# Mutating a minibinder against NusB

A lone tyrosine stands out in the binding site on NusB, a transcription antitermination protein from Hyphomonas neptunium. The site also includes nonpolar helical surfaces and an acidic loop.

Target sequence: MTQEMPFDVTRARRAGARLAAVQALYEMEQTEKSARATIREFMEDRLGLGPDGTPVEDADPDLFKSIVNSVVEHQAKIDTAILARLAEGWKLTRLDATMRALLRAGAAEFIAHQELSDAIILSEYVSLAHDFFDEGDAKFANAVLQNMGRDLRA

Starting minibinder, 68 residues: MDPGDEREYRRAAIRRYLREGGDPEEAARRFPIEAAVPEGMRRIFVAKFRRSLRRALRDPALRERYLR

Co-folded model of the target and the binder:
Amino acid sequence: MTQEMPFDVTRARRAGARLAAVQALYEMEQTEKSARATIREFMEDRLGLGPDGTPVEDADPDLFKSIVNSVVEHQAKIDTAILARLAEGWKLTRLDATMRALLRAGAAEFIAHQELSDAIILSEYVSLAHDFFDEGDAKFANAVLQNMGRDLRA
Amino acid sequence: MDPGDEREYRRAAIRRYLREGGDPEEAARRFPIEAAVPEGMRRIFVAKFRRSLRRALRDPALRERYLR
């Protein structure tokens, strides 16, 4: 049987990298660890395949690092873009912490990965939002990400 | 819960589901019931379970790896 895994594995590893980046960003905010310390911990202990080759933590390490570092590098720009899409008077601290991490990761990817279409990045992060949240919150994430993709890539 | 412990718990839960069947979305909703974790980490662990299970259900070779 011919393996069809190279394409699917690459896409799966990129999806895993995005989920790992959201987790890292969430943990950085909750623990106030630096990006450098958090990336080191993930690279040493939390990414990779399971003992039997199952993709429990399988993640593209370069994409993971790129997203986390880009959030830190462009933090003010990213947070401004998120705030622009919140209701008047809202602060970022009123968002669910996982939602905030998701939106930051998506925004970072729009900035750092201009080679990817808006549609691809949007689809990947909306898929994650559906895994984290109910339909209403996932629709909110979709609207914010769509607008940020337009704003950050204009 | 240590990252390694969560990983092994999730792997075991996927294996049990693959052997016993059921509704995958119900399984995802129940996934972190036996562990006390902050709400944000619960969302993340549930997402990892949902995505890992979806992959195993779509890929016979991966399903076989989980089962032995």

All structures and effects on binding described here are computed predictions, with no laboratory measurement behind them. Each candidate carries binder mutations and is compared with the parent sequence, the best design so far.

## G4D+E39P+R65E

Binder R65, in helix 4, hydrogen-bonds to the backbone of target G53; G4 and E39 lack stable contacts. The modelled interface deteriorates sharply. The binder shifts, and no replacement engages NusB. Added negative charge or a proline in helix 3 could be responsible.

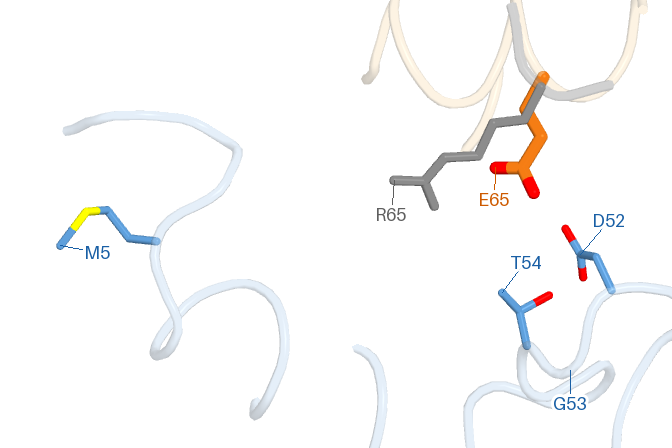
R65E, with the old side chain gray, the new one orange, and target D52, G53 and T54 blue. The close-ups each come from a single predicted structure, whose polar contacts are dashed; the description keeps to bonds found in a majority of the models.

## Y9R+F45L+R51Y

In helix 3, binder R51 contacts target S127, L128 and D131, while F45 grazes target Q23. Y9 has no steady partner. Here the modelled interface deteriorates. Y51 reaches target A12, A15, G16, L19 and E57, but the binder moves and loses helix 1 contacts, which may outweigh that gain.

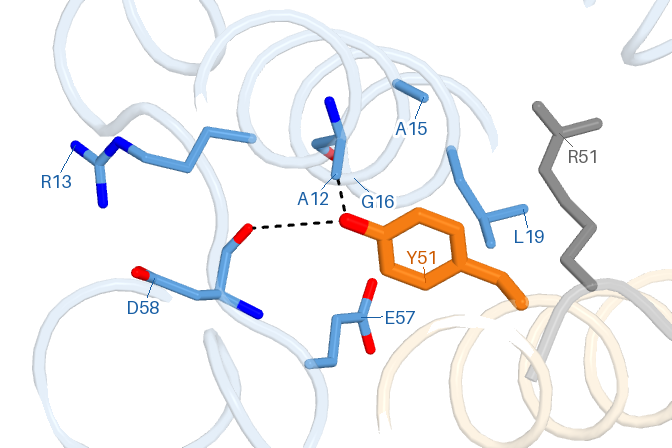
R51Y near target A12, A15, G16 and L19.

## D5S+E39P+F45R

Of these binder residues, only F45 touches NusB, lightly. The modelled interface deteriorates greatly, leaving no reliable placement. Lost contacts hardly explain this; proline may disturb helix 3.

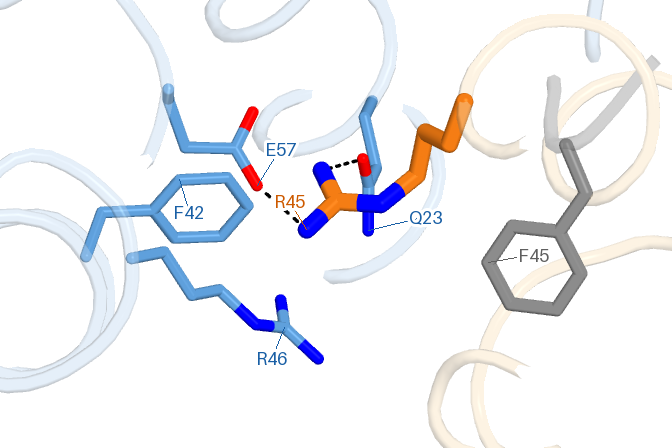
F45R near target Q23, F42 and R46.

## R43L+R50H+R65L

Binder R43, in helix 3, forms a salt bridge with target D96 and contacts T98, F132 and F133. R50 meets target D131, and R65 target G53. The modelled interface deteriorates severely, and docking becomes uncertain, plausibly because the arginines' polar interactions are gone.

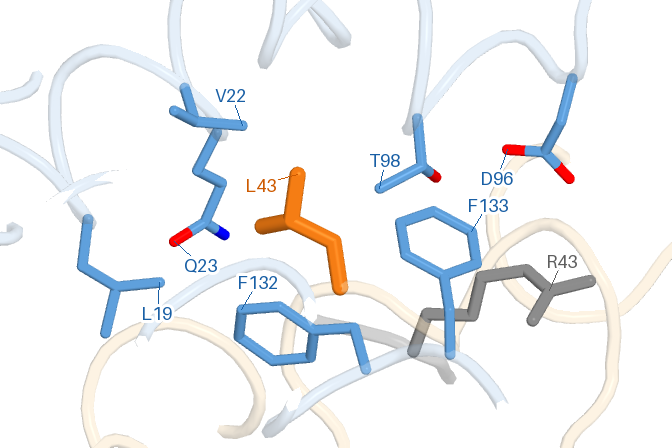
R43L near target D96, T98, F132 and F133.

## P38D+S52Y

Binder P38, in a loop, brushes target Y26, and S52, in helix 3, brushes target V56. The modelled interface improves, making this the parent sequence. D38 hydrogen-bonds to target Y26, while Y52 lies against target P55 and E57 and bonds to the D58 backbone. Either mutation may help by turning a marginal contact into a substantial one.

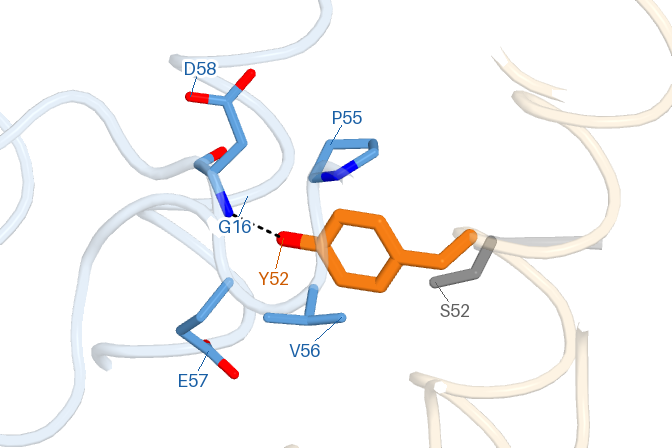
S52Y near target P55, V56, E57 and D58.

## R10T+R43L+Y66N

Binder R10, in helix 1, pairs with target E57, and R43 with target D96; Y66, in helix 4, rests on target T54 and P55. The modelled interface deteriorates steeply. No dependable arrangement emerges, perhaps because widely separated anchors disappear together.

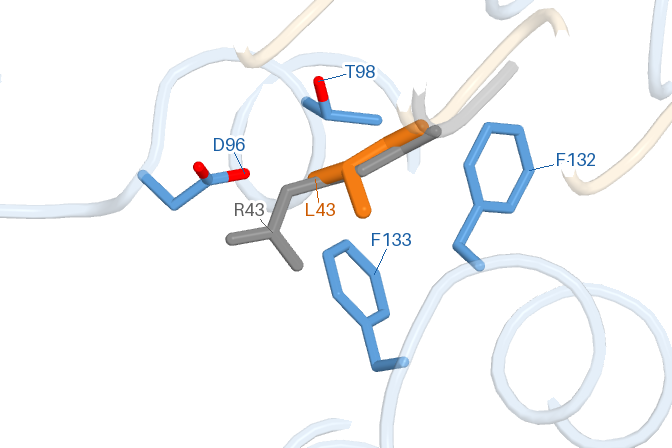
R43L beside target D96, T98 and F133.

## R7P+K48G+R65A

Binder R7 bonds to the target backbone at D45 and R46, and R65 at G53; K48 contacts target L19, Q23 and E57. The modelled interface deteriorates badly. In a shifted complex, P7 and A65 lose contact, while G48 makes a backbone bond to target E57. Proline and glycine may also destabilize their helices.

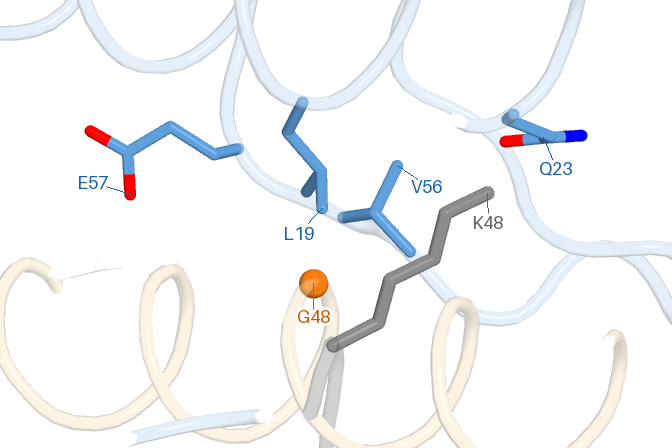
K48G near target L19, Q23 and E57.

## P3V+M41F+Y66F

Binder P3 touches target R46, M41 target Q23 and Y26, and Y66 target T54 and P55. With these mutations the modelled interface deteriorates. V3 and F66 keep their partners, and F41 trades target Q23 for E27. Salt bridges lost elsewhere may matter, but the local contacts offer no clear explanation.

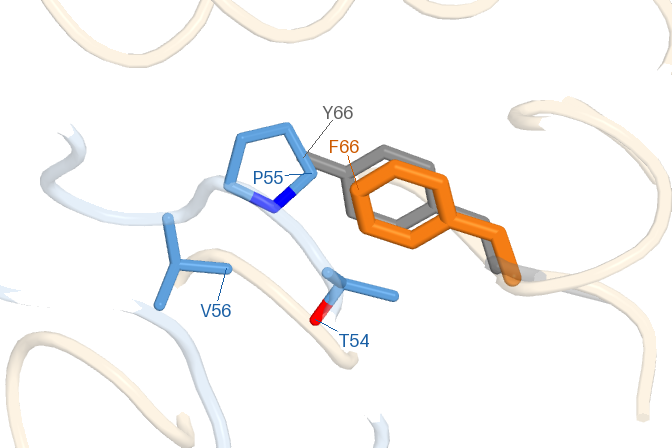
Y66F near target T54, P55 and V56.

## I44V+R50T+R51T

Binder I44 nestles against target Q23, Y26 and F132, while both arginines engage target D131. The modelled interface deteriorates. The binder shifts, V44 loses target Y26, and T50 only grazes target D131. T51 touches target L19 and hydrogen-bonds to D131 without a salt bridge. Shorter side chains probably fill this surface less well.

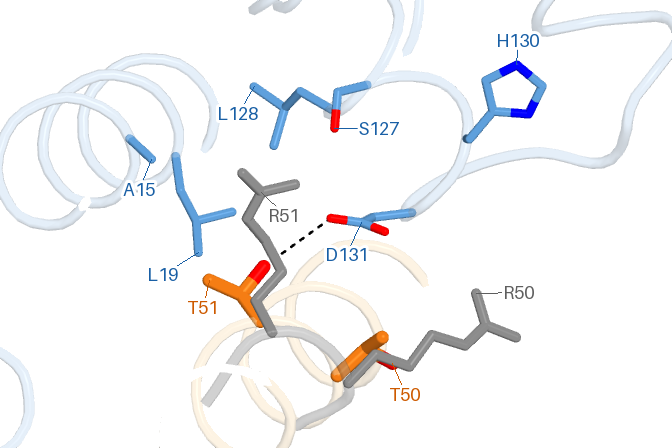
R50T+R51T near target L19, L128 and D131.

## R7A+Y52K+R54I

Binder R7 bonds to the target backbone at D45 and R46, and Y52 at D58; R54 pairs with target D131. The candidate's modelled interface deteriorates. K52 gains a salt bridge to target E57, apparently too little compensation when A7 scarcely reaches NusB and I54 disengages.

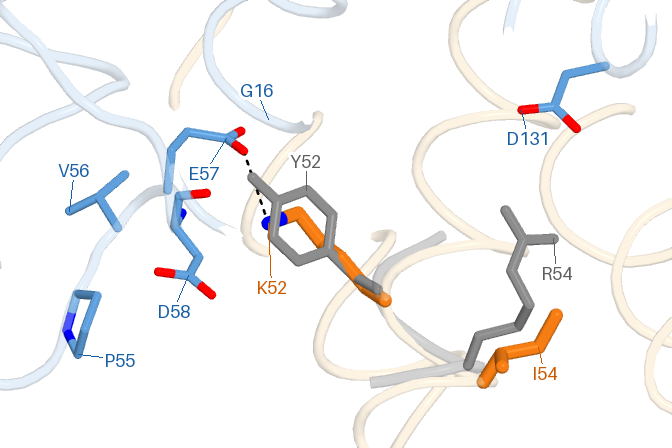
Y52K+R54I near target E57, D58 and D131.

## E6K+R43F+Y66F

Binder E6 sits near the like-charged target E57, R43 pairs with target D96, and Y66 leans on target T54 and P55. The modelled interface deteriorates drastically, with no trustworthy placement. Every candidate replacing R43 has fared this way, suggesting that its charge and hydrogen bonding matter, although none changes it alone.

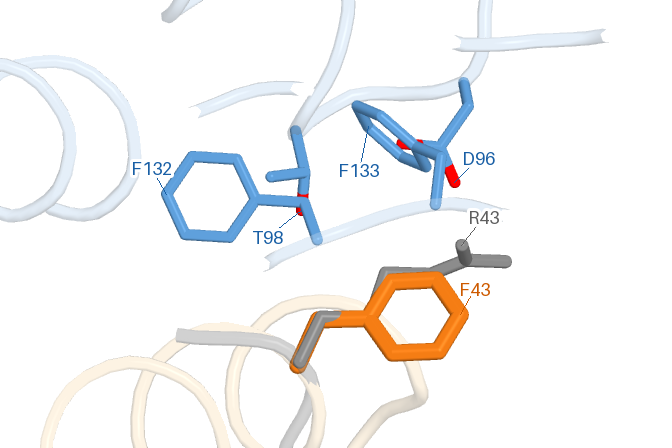
R43F near target D96, F132 and F133.

## P24R+F45L+Y52N

Binder P24, in helix 2, has no stable partner, F45 skims target Q23, and Y52 contacts target P55, E57 and D58. The modelled interface deteriorates strongly. The binder's position becomes uncertain, possibly because asparagine cannot supply tyrosine's reach and broad surface.

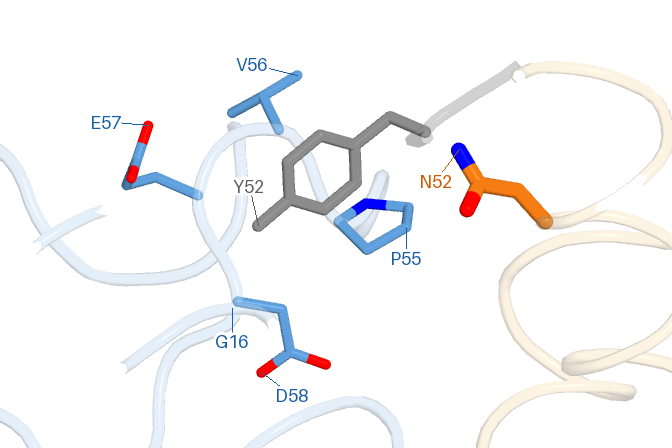
Y52N, superimposed on the parent's pose, near target P55, E57 and D58.

## P3Y+D38Y

Binder P3 rests against target R46, and D38 hydrogen-bonds to target Y26. The modelled interface deteriorates sharply, and no convincing complex forms. Either bulky ring might be hard to accommodate, and losing aspartate's hydrogen bond may contribute.

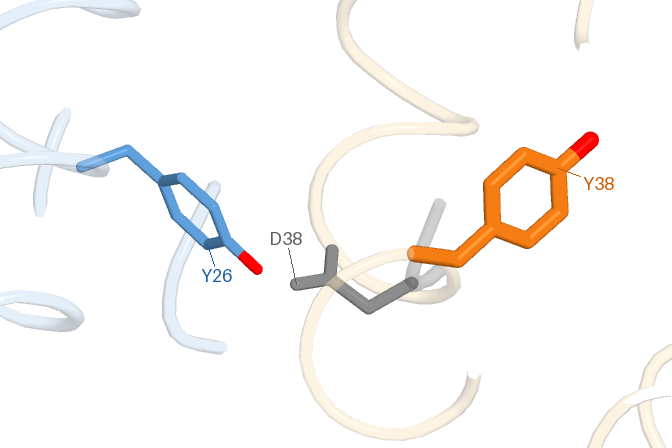
D38Y beside target Y26.

## E6Y+Y52F

Binder E6 lies near target E57, while Y52 touches that residue and bonds to the target D58 backbone. The modelled interface deteriorates. Y6 finds no steady partner, and F52 moves to target P51 and V56 as the binder shifts. Tyrosine's hydroxyl may help position residue 52, though E6Y could also be responsible.

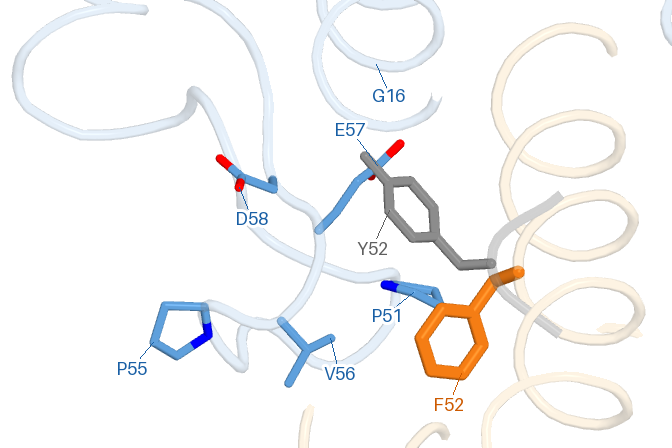
Y52F near target P51, V56 and D58.

## E6Q+A47G+R51F

Binder E6 neighbors target E57, A47 fits against target D131 and F132, and R51 contacts target S127, L128 and D131. In this candidate the modelled interface deteriorates. F51 settles onto target A15, G16, L19 and L128, Q6 lacks contacts, and G47 retains only faint ones. Glycine may cost both packing and helix stability.

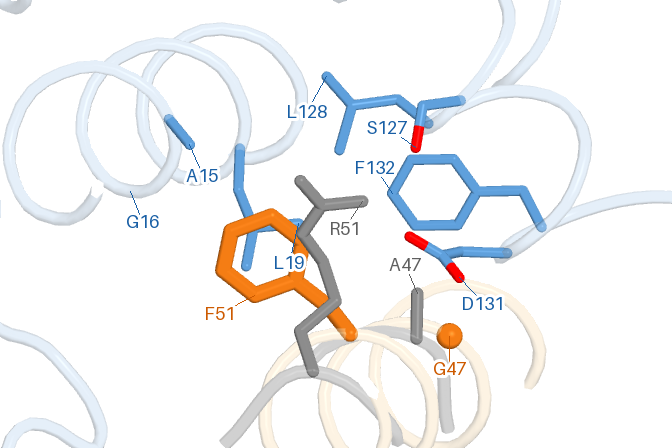
A47G+R51F near target L19, L128, D131 and F132.

## Y9R+E34D+R51F

Binder Y9, in helix 1, and E34, in a loop, make no lasting contacts; R51 forms a salt bridge with target D131. The modelled interface improves, and all three mutations enter the parent sequence. R9 and D34 remain unengaged, while F51 covers target A15, G16, L19 and L128, a nonpolar patch that plausibly suits its ring. The same packing arises in E6Q+A47G+R51F, so the accompanying mutations evidently matter, and R51F cannot take sole credit.

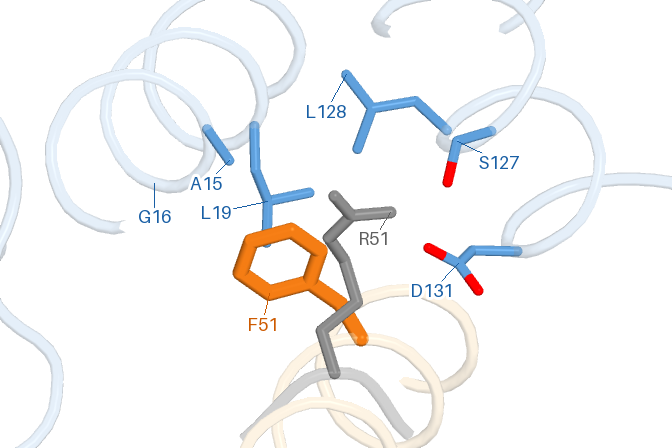
R51F near target A15, G16, L19 and L128.

## D38E+F45M+A47I

Binder D38 bonds to target Y26, F45 brushes target Q23, and A47 meets target D131 and F132. The modelled interface deteriorates greatly. M45 and I47 keep those partners, but E38 loses its bond, and R43 loses packing as the binder moves. Isoleucine may wedge the surfaces apart, or glutamate may be too long.

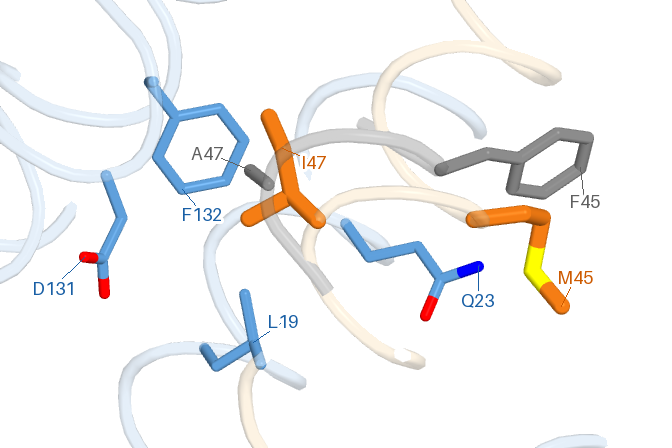
F45M+A47I near target Q23, D131 and F132.

## What the predictions favor

The best design carries Y9R+E34D+P38D+R51F+S52Y. Its modelled interface improves greatly over the start and is predicted with confidence.

Final sequence: MDPGDERERRRAAIRRYLREGGDPEEAARRFPIDAAVDEGMRRIFVAKFRFYLRRALRDPALRERYLR

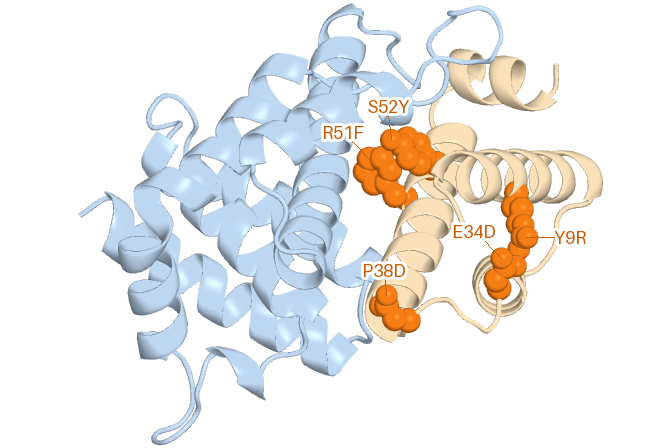
The final complex, with NusB pale blue, the binder pale orange and the mutated side chains as orange spheres.

The predictions favor an interface built around binder helix 3. Its nonpolar side chains include M41 and I44 against target Y26, a small A47 against target D131 and F132, and F51 on the patch around target L19. Y52 adds an aromatic surface against target L19 and E57, and the short, acidic D38 hydrogen-bonds to target Y26.

Around these, long basic side chains appear suitable: R43 for target D96, K48 for target Q23, R50 and R54 for target D131, and R7 and R10 for target D45 and E57, respectively. Binder R65 and Y66 hold the target loop from P55 to E57.

Because the mutations come in groups, rules for single positions remain inferences. With that caution, the predictions favor keeping R43, D38 and Y52, and avoiding new prolines or glycines in helices, extra bulk at position 47, and the removal of several basic contacts at once.